# Nanobody design against a bacterial MPN domain-containing protein

Target, an MPN domain-containing protein: MLSLERRYVDEVIAHAREDAPNECCGIIAGRDGRPTQLYRAVNAEASPYRYNVDPKDLLRIYRDLDNHGWDVLAIYHSHTHTEAYPSPTDVSLAAWPEAYYLIVSLADEAKPVLRAFRIQDGRVTEHELQVVDDAGAHLDAAR

Starting nanobody, numbered sequentially along the chain: DVQLQASGGGSVQAGGSLRLSCVASQNILSFLELGWYRQVPGSQRERVALIVKEDTLYAGSVEGRFTISRDNAKNSIYLQMNNLKPEDSAVYYCRAMGGSDYWGQGTQVTVSS

Here is the predicted structure of the unmutated complex.
């Protein structure tokens, strides 16, 4: 299960809308399974070498993660015309087996859809996405 | 079946140098990220040095002392470690990532004061 405060969900959606019709991408950092920071990245168009994240942005983000002691909690990207599910290309380029892949679909721009997955050894498994209030990240689990 | 074999560790006195090597069983040009990580007992593995395409990244604690390089013809990556300090003592692991994630078995580096 991936739990995100609303501000992260809103930022992913905002980024997807700003970059449309191009796909957006980025990284959500975390510690102990909890999100700590969101990094927007430049999407280097469909390169087998870039995992949807520009290499220079990846290095910059890694440096900041190391400075804070954070890890990669999630990789996110958008689909501007298709459903929120990993494409065959997304699966073939996946390189973070312990991270979530968060996909936002703008196929219906009025109702963006977010879904979370893990991609391990070419296998896709869907995981629950829980959106929580910004002030009380754990209070939704008590309901 | 991709294997990464790390070597070149050993014991040195502070101020000394070591060169680590990592040989891959297949072509390293296909990987997005090539790098070295290290781990001391009881701690998480930390990033030491990376190559991503033509760019490099170093941990602040090793910048200016360590140099990562590669030899594509030998399917090898290297870590030249100069001016070693006791805090550099760790097991060093090479990594190749791109489509999949591969780790070497590790090589011990011990720096005595």

All structures and outcomes here came from a prediction model rather than from measurement, and real binding may differ.

## Hydrophobic contacts of CDR2 and CDR3

Val52Ala, in the binder's CDR2, weakened predicted binding. Valine had rested against Pro55 and Leu59 on a target helix, and the mutant could not be placed with confidence. Alanine was probably too small to cover this nonpolar patch.

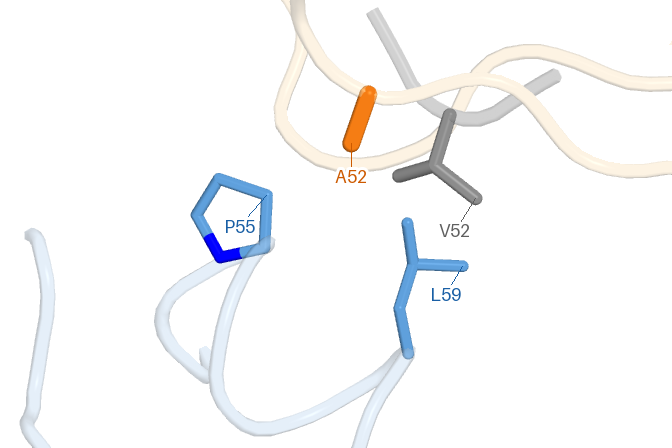
Val52Ala near target Pro55 and Leu59, with the old side chain gray, the new one orange and target residues blue. Throughout, dashed lines are the polar contacts of just the one model drawn; the description keeps to bonds found in a majority of the models.

The CDR3 pair Met97Thr and Ser100Ile ranked far worse than the running best, still the starting design. Met97 had packed against the target's Ala95 and Trp96, while Ser100 only grazed its Ala94. No reliable pose emerged. Threonine may have lacked methionine's reach, though either mutation could have been responsible.

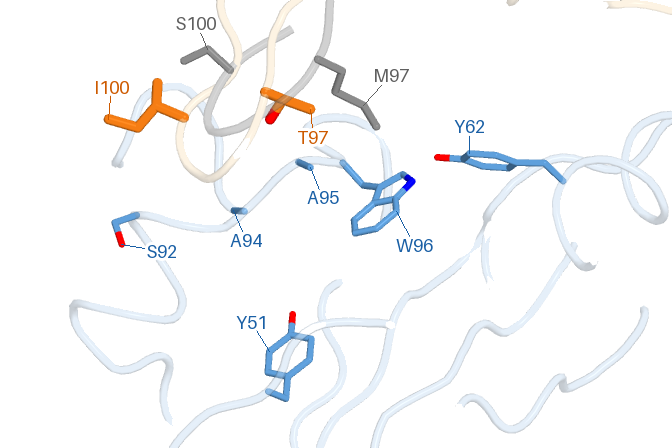
Met97Thr and Ser100Ile near target Ala94, Ala95 and Trp96.

## CDR1 and the region around CDR3's glycines

With Ser30Val in CDR1 and Gly99Leu in CDR3, the modelled interaction became much weaker. Ser30 had made no consistent contact, and Gly99 had lain lightly along target residues Ser92 to Ala95. Leucine may have fitted poorly there, but the mutant's position was too uncertain to tell.

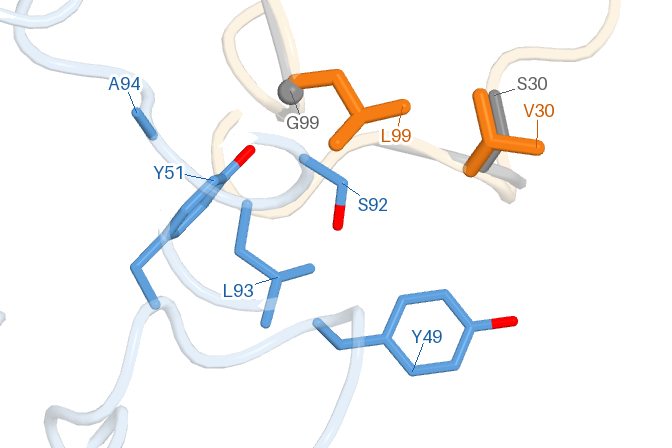
Ser30Val and Gly99Leu laid onto the earlier pose, near target Tyr49, Tyr51 and Ser92 to Ala94.

Leu29Ile with Leu32Val, both in CDR1, was predicted to bind more weakly. Leu29 had had no regular partner and Leu32 had only brushed the target's Leu58, so the contacts did not explain why the pose became uncertain.

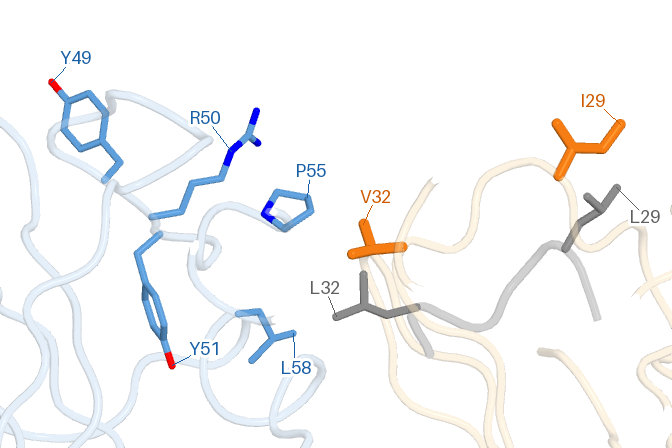
Leu29Ile and Leu32Val near target Tyr49, Tyr51, Pro55 and Leu58.

Combining Leu57Val in CDR2 with Gly98Met in CDR3 made binding much less likely, by the model. Leu57 had lain against the target's Leu59 and Arg63, and Gly98 had skimmed its Ala95. The mutant found no dependable placement, perhaps because valine reached less far or because methionine crowded the loop.

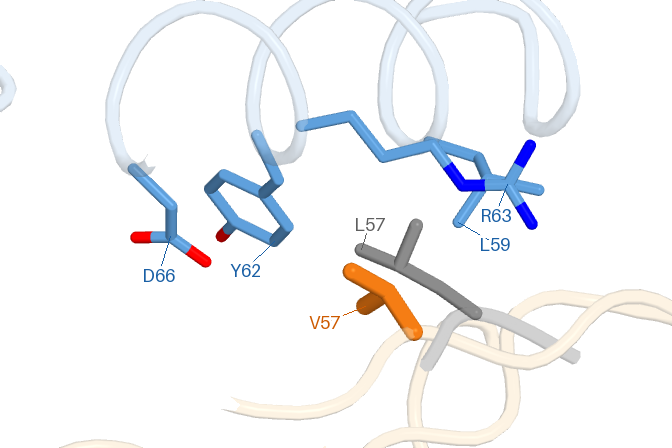
Leu57Val near target Leu59, Tyr62, Arg63 and Asp66.

Ser30Ile and Gly99Lys together ranked worse. They put a branched hydrophobic group at a CDR1 site with no steady contact, and a positive charge where glycine had grazed the target's Ser92 to Ala95. The model did not settle on a pose, and neither mutation could be singled out.

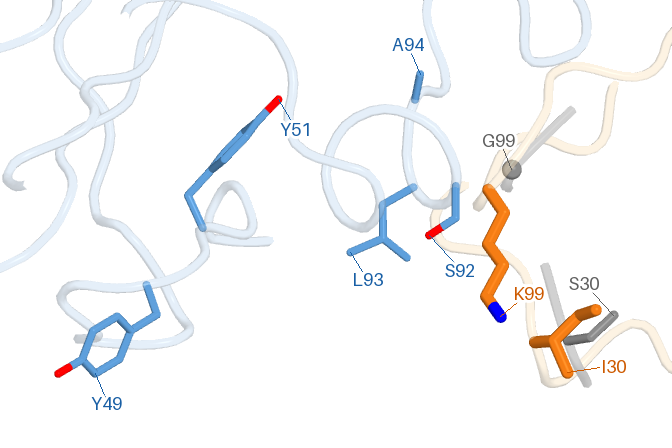
Ser30Ile and Gly99Lys near target Tyr49, Tyr51 and Ser92 to Ala94.

Predicted binding was far weaker for Ser30Thr with Gly99Tyr, which also lacked a trustworthy pose. A rigid ring may have been hard to fit against the target stretch that glycine had skimmed. However, every mutant at position 30 had introduced a β-branched residue, which could also have disturbed CDR1.

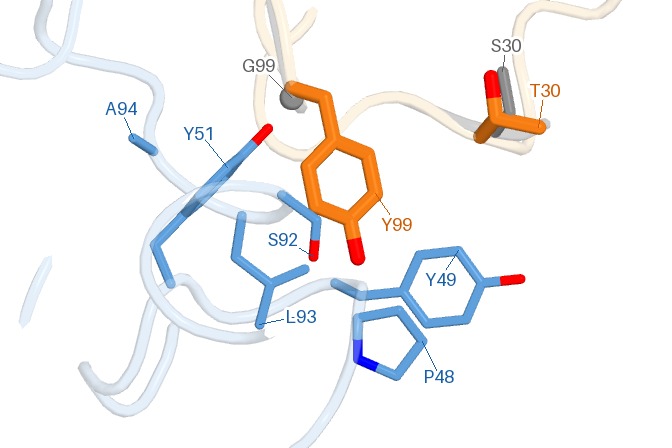
Ser30Thr and Gly99Tyr laid onto the earlier pose, near target Tyr49, Tyr51 and Ser92 to Ala94.

Phe31Val, alone in CDR1, lowered the modelled likelihood of binding. Phe31 had made no lasting contact with the target, yet the mutant's placement was unreliable. The ring may have supported the nanobody's own loop structure.

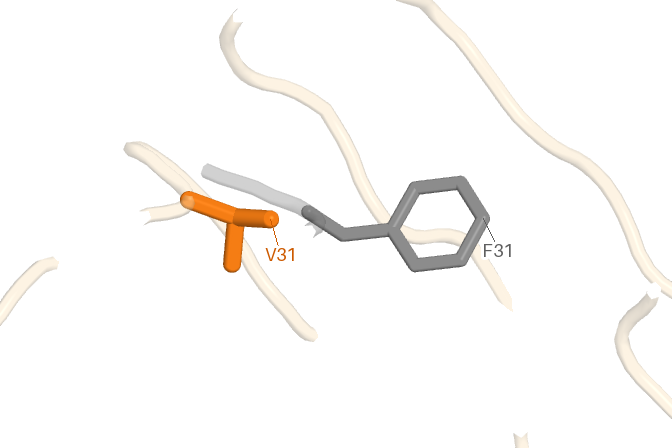
Phe31Val, with no target residue close enough to be drawn.

Glu33Gln in CDR1 with Gly99Arg in CDR3 strengthened predicted binding, and this mutant became the running best. Gln33 kept glutamate's hydrogen bond to the target's Tyr62 and also packed against it. Arg99 formed backbone-to-backbone hydrogen bonds with the target's Ala94 and Asp121, where glycine had made only glancing contacts.

The pose shifted as well. Binder Leu32 gained packing on target Ala95 and Trp96, and binder Val52 reached target Leu58, while binder Met97 left Ala95. Anchoring CDR3 and removing a charge beside the tyrosine were both plausible benefits, but they were not tested separately.

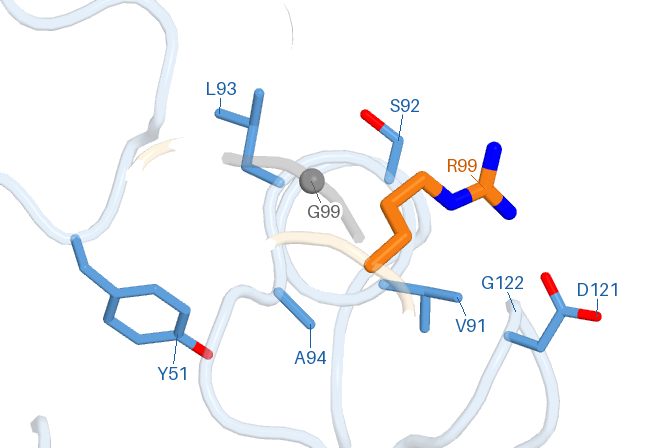
Gly99Arg near target Ser92, Ala94, Asp121 and Gly122.

Against this new running best, Leu57Ser with Gly98Pro ranked far worse and yielded no credible pose. Leu57 had been packing on the target's Leu59, Tyr62 and Arg63, a surface that small, polar serine would cover poorly. Proline could also have stiffened CDR3 unfavorably where glycine had skirted target Ala94 to Pro97.

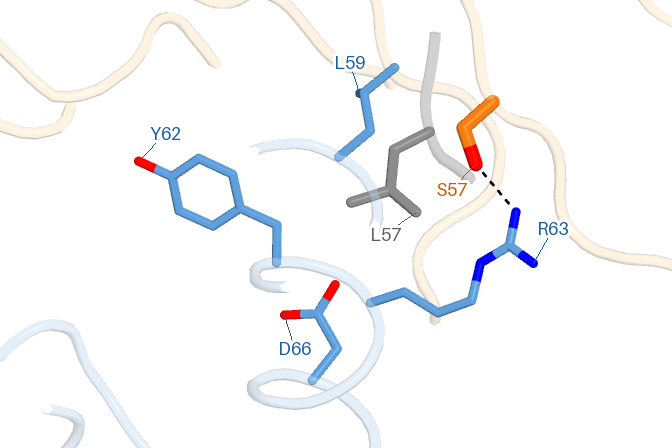
Leu57Ser near target Leu59, Tyr62, Arg63 and Asp66.

The mutant carrying Leu32Ala in CDR1 and Thr56Val in CDR2 was predicted to bind more tightly, and both mutations were carried forward. Ala32 gave up leucine's packing on the target's Ala95 and Trp96, keeping just a light touch on Ala95. Val56 grazed the target's Leu59, as threonine had. These contacts did not account for the gain, but bulk at position 32 was evidently dispensable here.

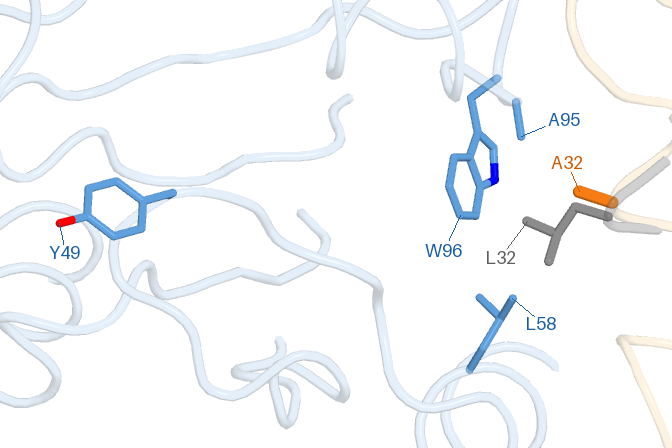
Leu32Ala near target Tyr49, Leu58, Ala95 and Trp96.

Arg99Pro weakened the modelled interaction. Arginine had packed on the target's Asp121 and shared a backbone hydrogen bond with it, whereas proline only brushed target Ser92, Ala94 and Asp121. Binder Met97 also lost its packing on target Pro97. Proline has neither a backbone NH nor a long side chain, which probably loosened this anchor.

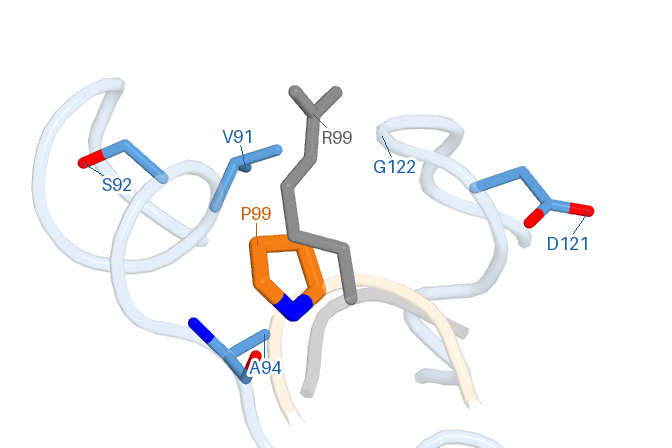
Arg99Pro near target Ser92, Ala94 and Asp121.

## CDR2 and the flanks of CDR3

Asp55Gly with Leu57Lys, both in CDR2, was much less likely to bind, by the model, and could not be positioned reliably. Asp55 had formed a salt bridge with the target's Lys56, which glycine could not do. Lysine also put a positive charge near the target's Arg63, where leucine had packed, so either mutation could have contributed.

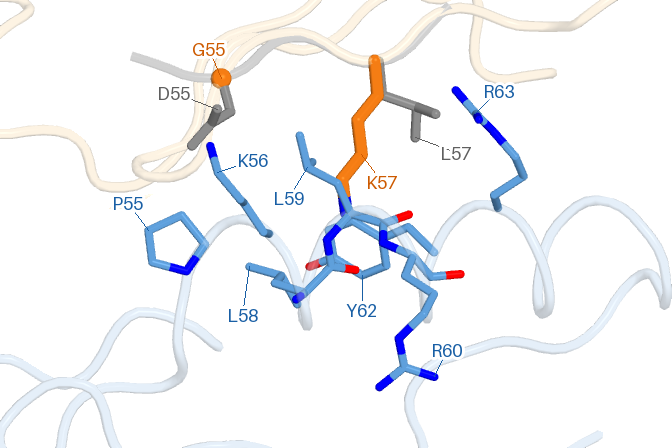
Asp55Gly and Leu57Lys laid onto the earlier pose, near target Lys56, Leu59, Tyr62 and Arg63.

For Val52Gln with Tyr58Phe, also in CDR2, predicted binding was far weaker. The nanobody adopted a different pose, with Gln52 against the target's Lys56 and Leu59 instead of valine's Pro55, Leu58 and Leu59. Phe58 lost tyrosine's faint contact with target Arg63. A longer, polar side chain probably suited valine's nonpolar patch poorly, although the missing hydroxyl may have mattered too.

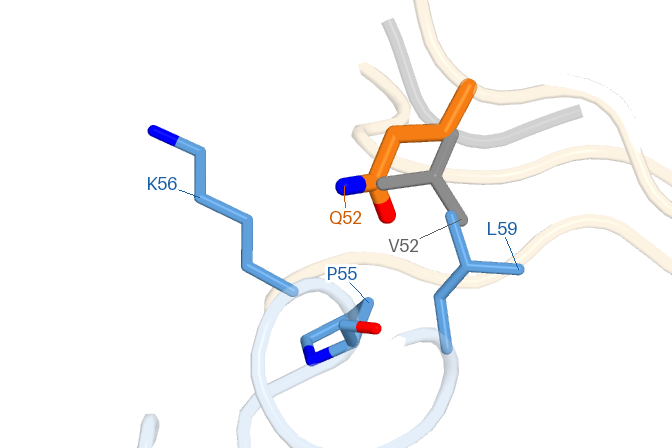
Val52Gln near target Pro55, Lys56 and Leu59, with the old binder laid onto the new pose.

Ser100Gly and Asp101Phe in CDR3 ranked far worse, leaving the pose unresolved. Ser100 had only skimmed the target's Pro97 and Asp121, and Asp101 its Pro97 and Glu98. Such light contacts explained little, so a change in loop shape was a possible cause.

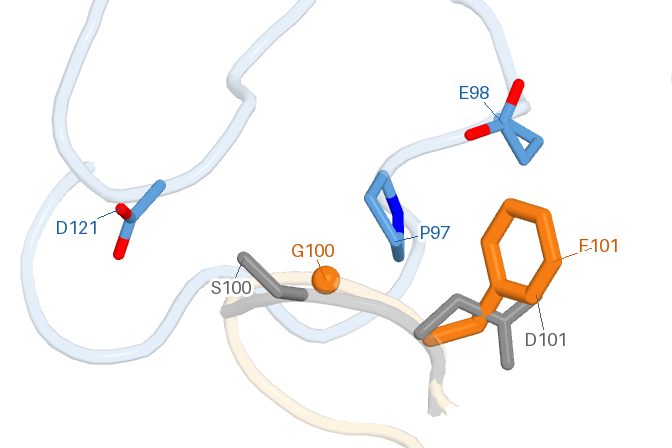
Ser100Gly and Asp101Phe laid onto the earlier pose, near target Pro97, Glu98 and Asp121.

Asp55Glu, alone in CDR2, made the modelled interaction much stronger and gave the next running best. Aspartate's salt bridge to the target's Lys56 was replaced by glutamate packing along Pro55, Lys56 and Leu59. Across the interface, binder Arg99 gained a salt bridge with target Asp121 and a further hydrogen bond to its backbone. The extra methylene apparently fitted the helix better and may have let CDR3 seat more closely.

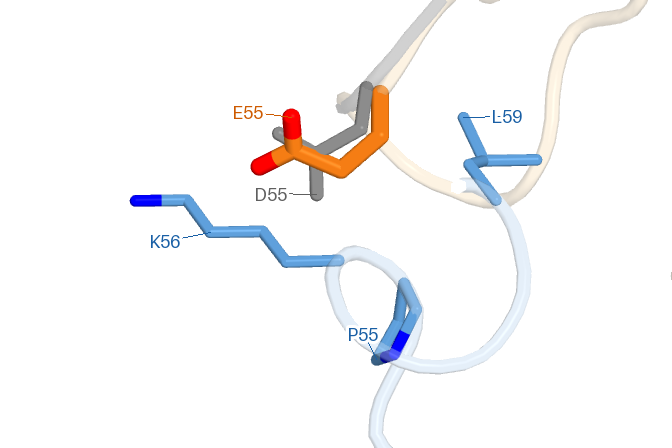
Asp55Glu near target Pro55, Lys56 and Leu59.

Tyr58Trp in CDR2 with Gly98Ser in CDR3 was predicted to bind far more weakly. The backbone of Tyr58 had been hydrogen-bonded to the target's Arg63, which tryptophan merely grazed. Ser98 kept glycine's light contacts with target Ala94 to Pro97. Binder Gln33, Arg47 and Met97 lost packing on target Tyr62, Asp66 and Pro97, respectively. New packing of binder Leu50 on target Leu59, and of Met97 on target Trp96, apparently did not compensate.

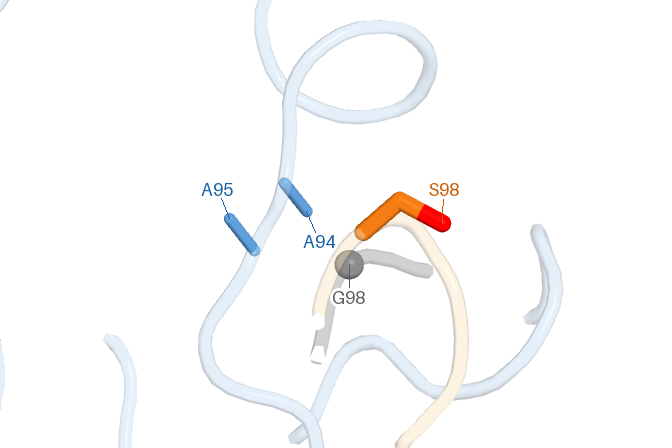
Gly98Ser near target Ala94 and Ala95.

## The whole interface

The best design overall carried Leu32Ala, Glu33Gln, Asp55Glu, Thr56Val and Gly99Arg. It ranked far better than the start and had a confidently predicted interface.

Final nanobody: DVQLQASGGGSVQAGGSLRLSCVASQNILSFAQLGWYRQVPGSQRERVALIVKEEVLYAGSVEGRFTISRDNAKNSIYLQMNNLKPEDSAVYYCRAMGRSDYWGQGTQVTVSS

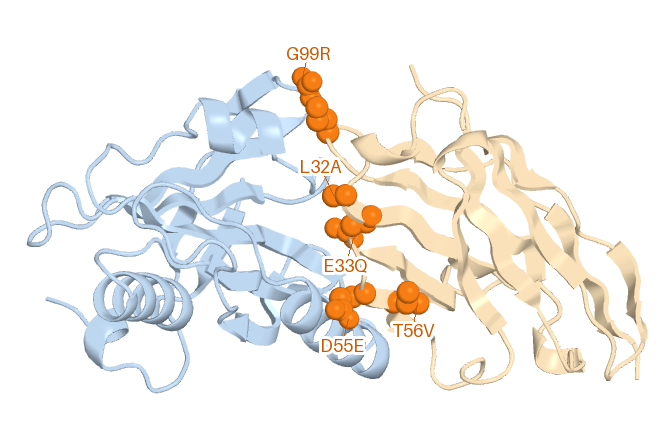
The final complex, with the target pale blue, the binder pale orange and side chains that differ from the start as orange spheres.

The predictions favored close packing along the target helix from Pro55 to Asp66. The binder supplied this through hydrophobic Leu50, Val52 and Leu57, helped by Lys53 and by glutamate rather than aspartate at 55. Polar contacts completed that face: binder Gln33 hydrogen-bonded to target Tyr62, framework Arg47 paired with target Asp66, and the backbone of binder Tyr58 bonded to target Arg63.

At the target's neighboring loops, the model favored Met97 against target Pro97 and a long, basic arginine at 99 that engaged target Asp121 through both backbone and side chain. Small alanine sufficed at binder position 32.

The clearest things to avoid, by the model, were shrinking the binder's Val52 or Phe31 and putting proline at 99. Replacements of its Ser30, Leu57, Tyr58, Gly98 or Ser100 always ranked worse too, but only ever came in pairs, so the case for keeping each was less certain.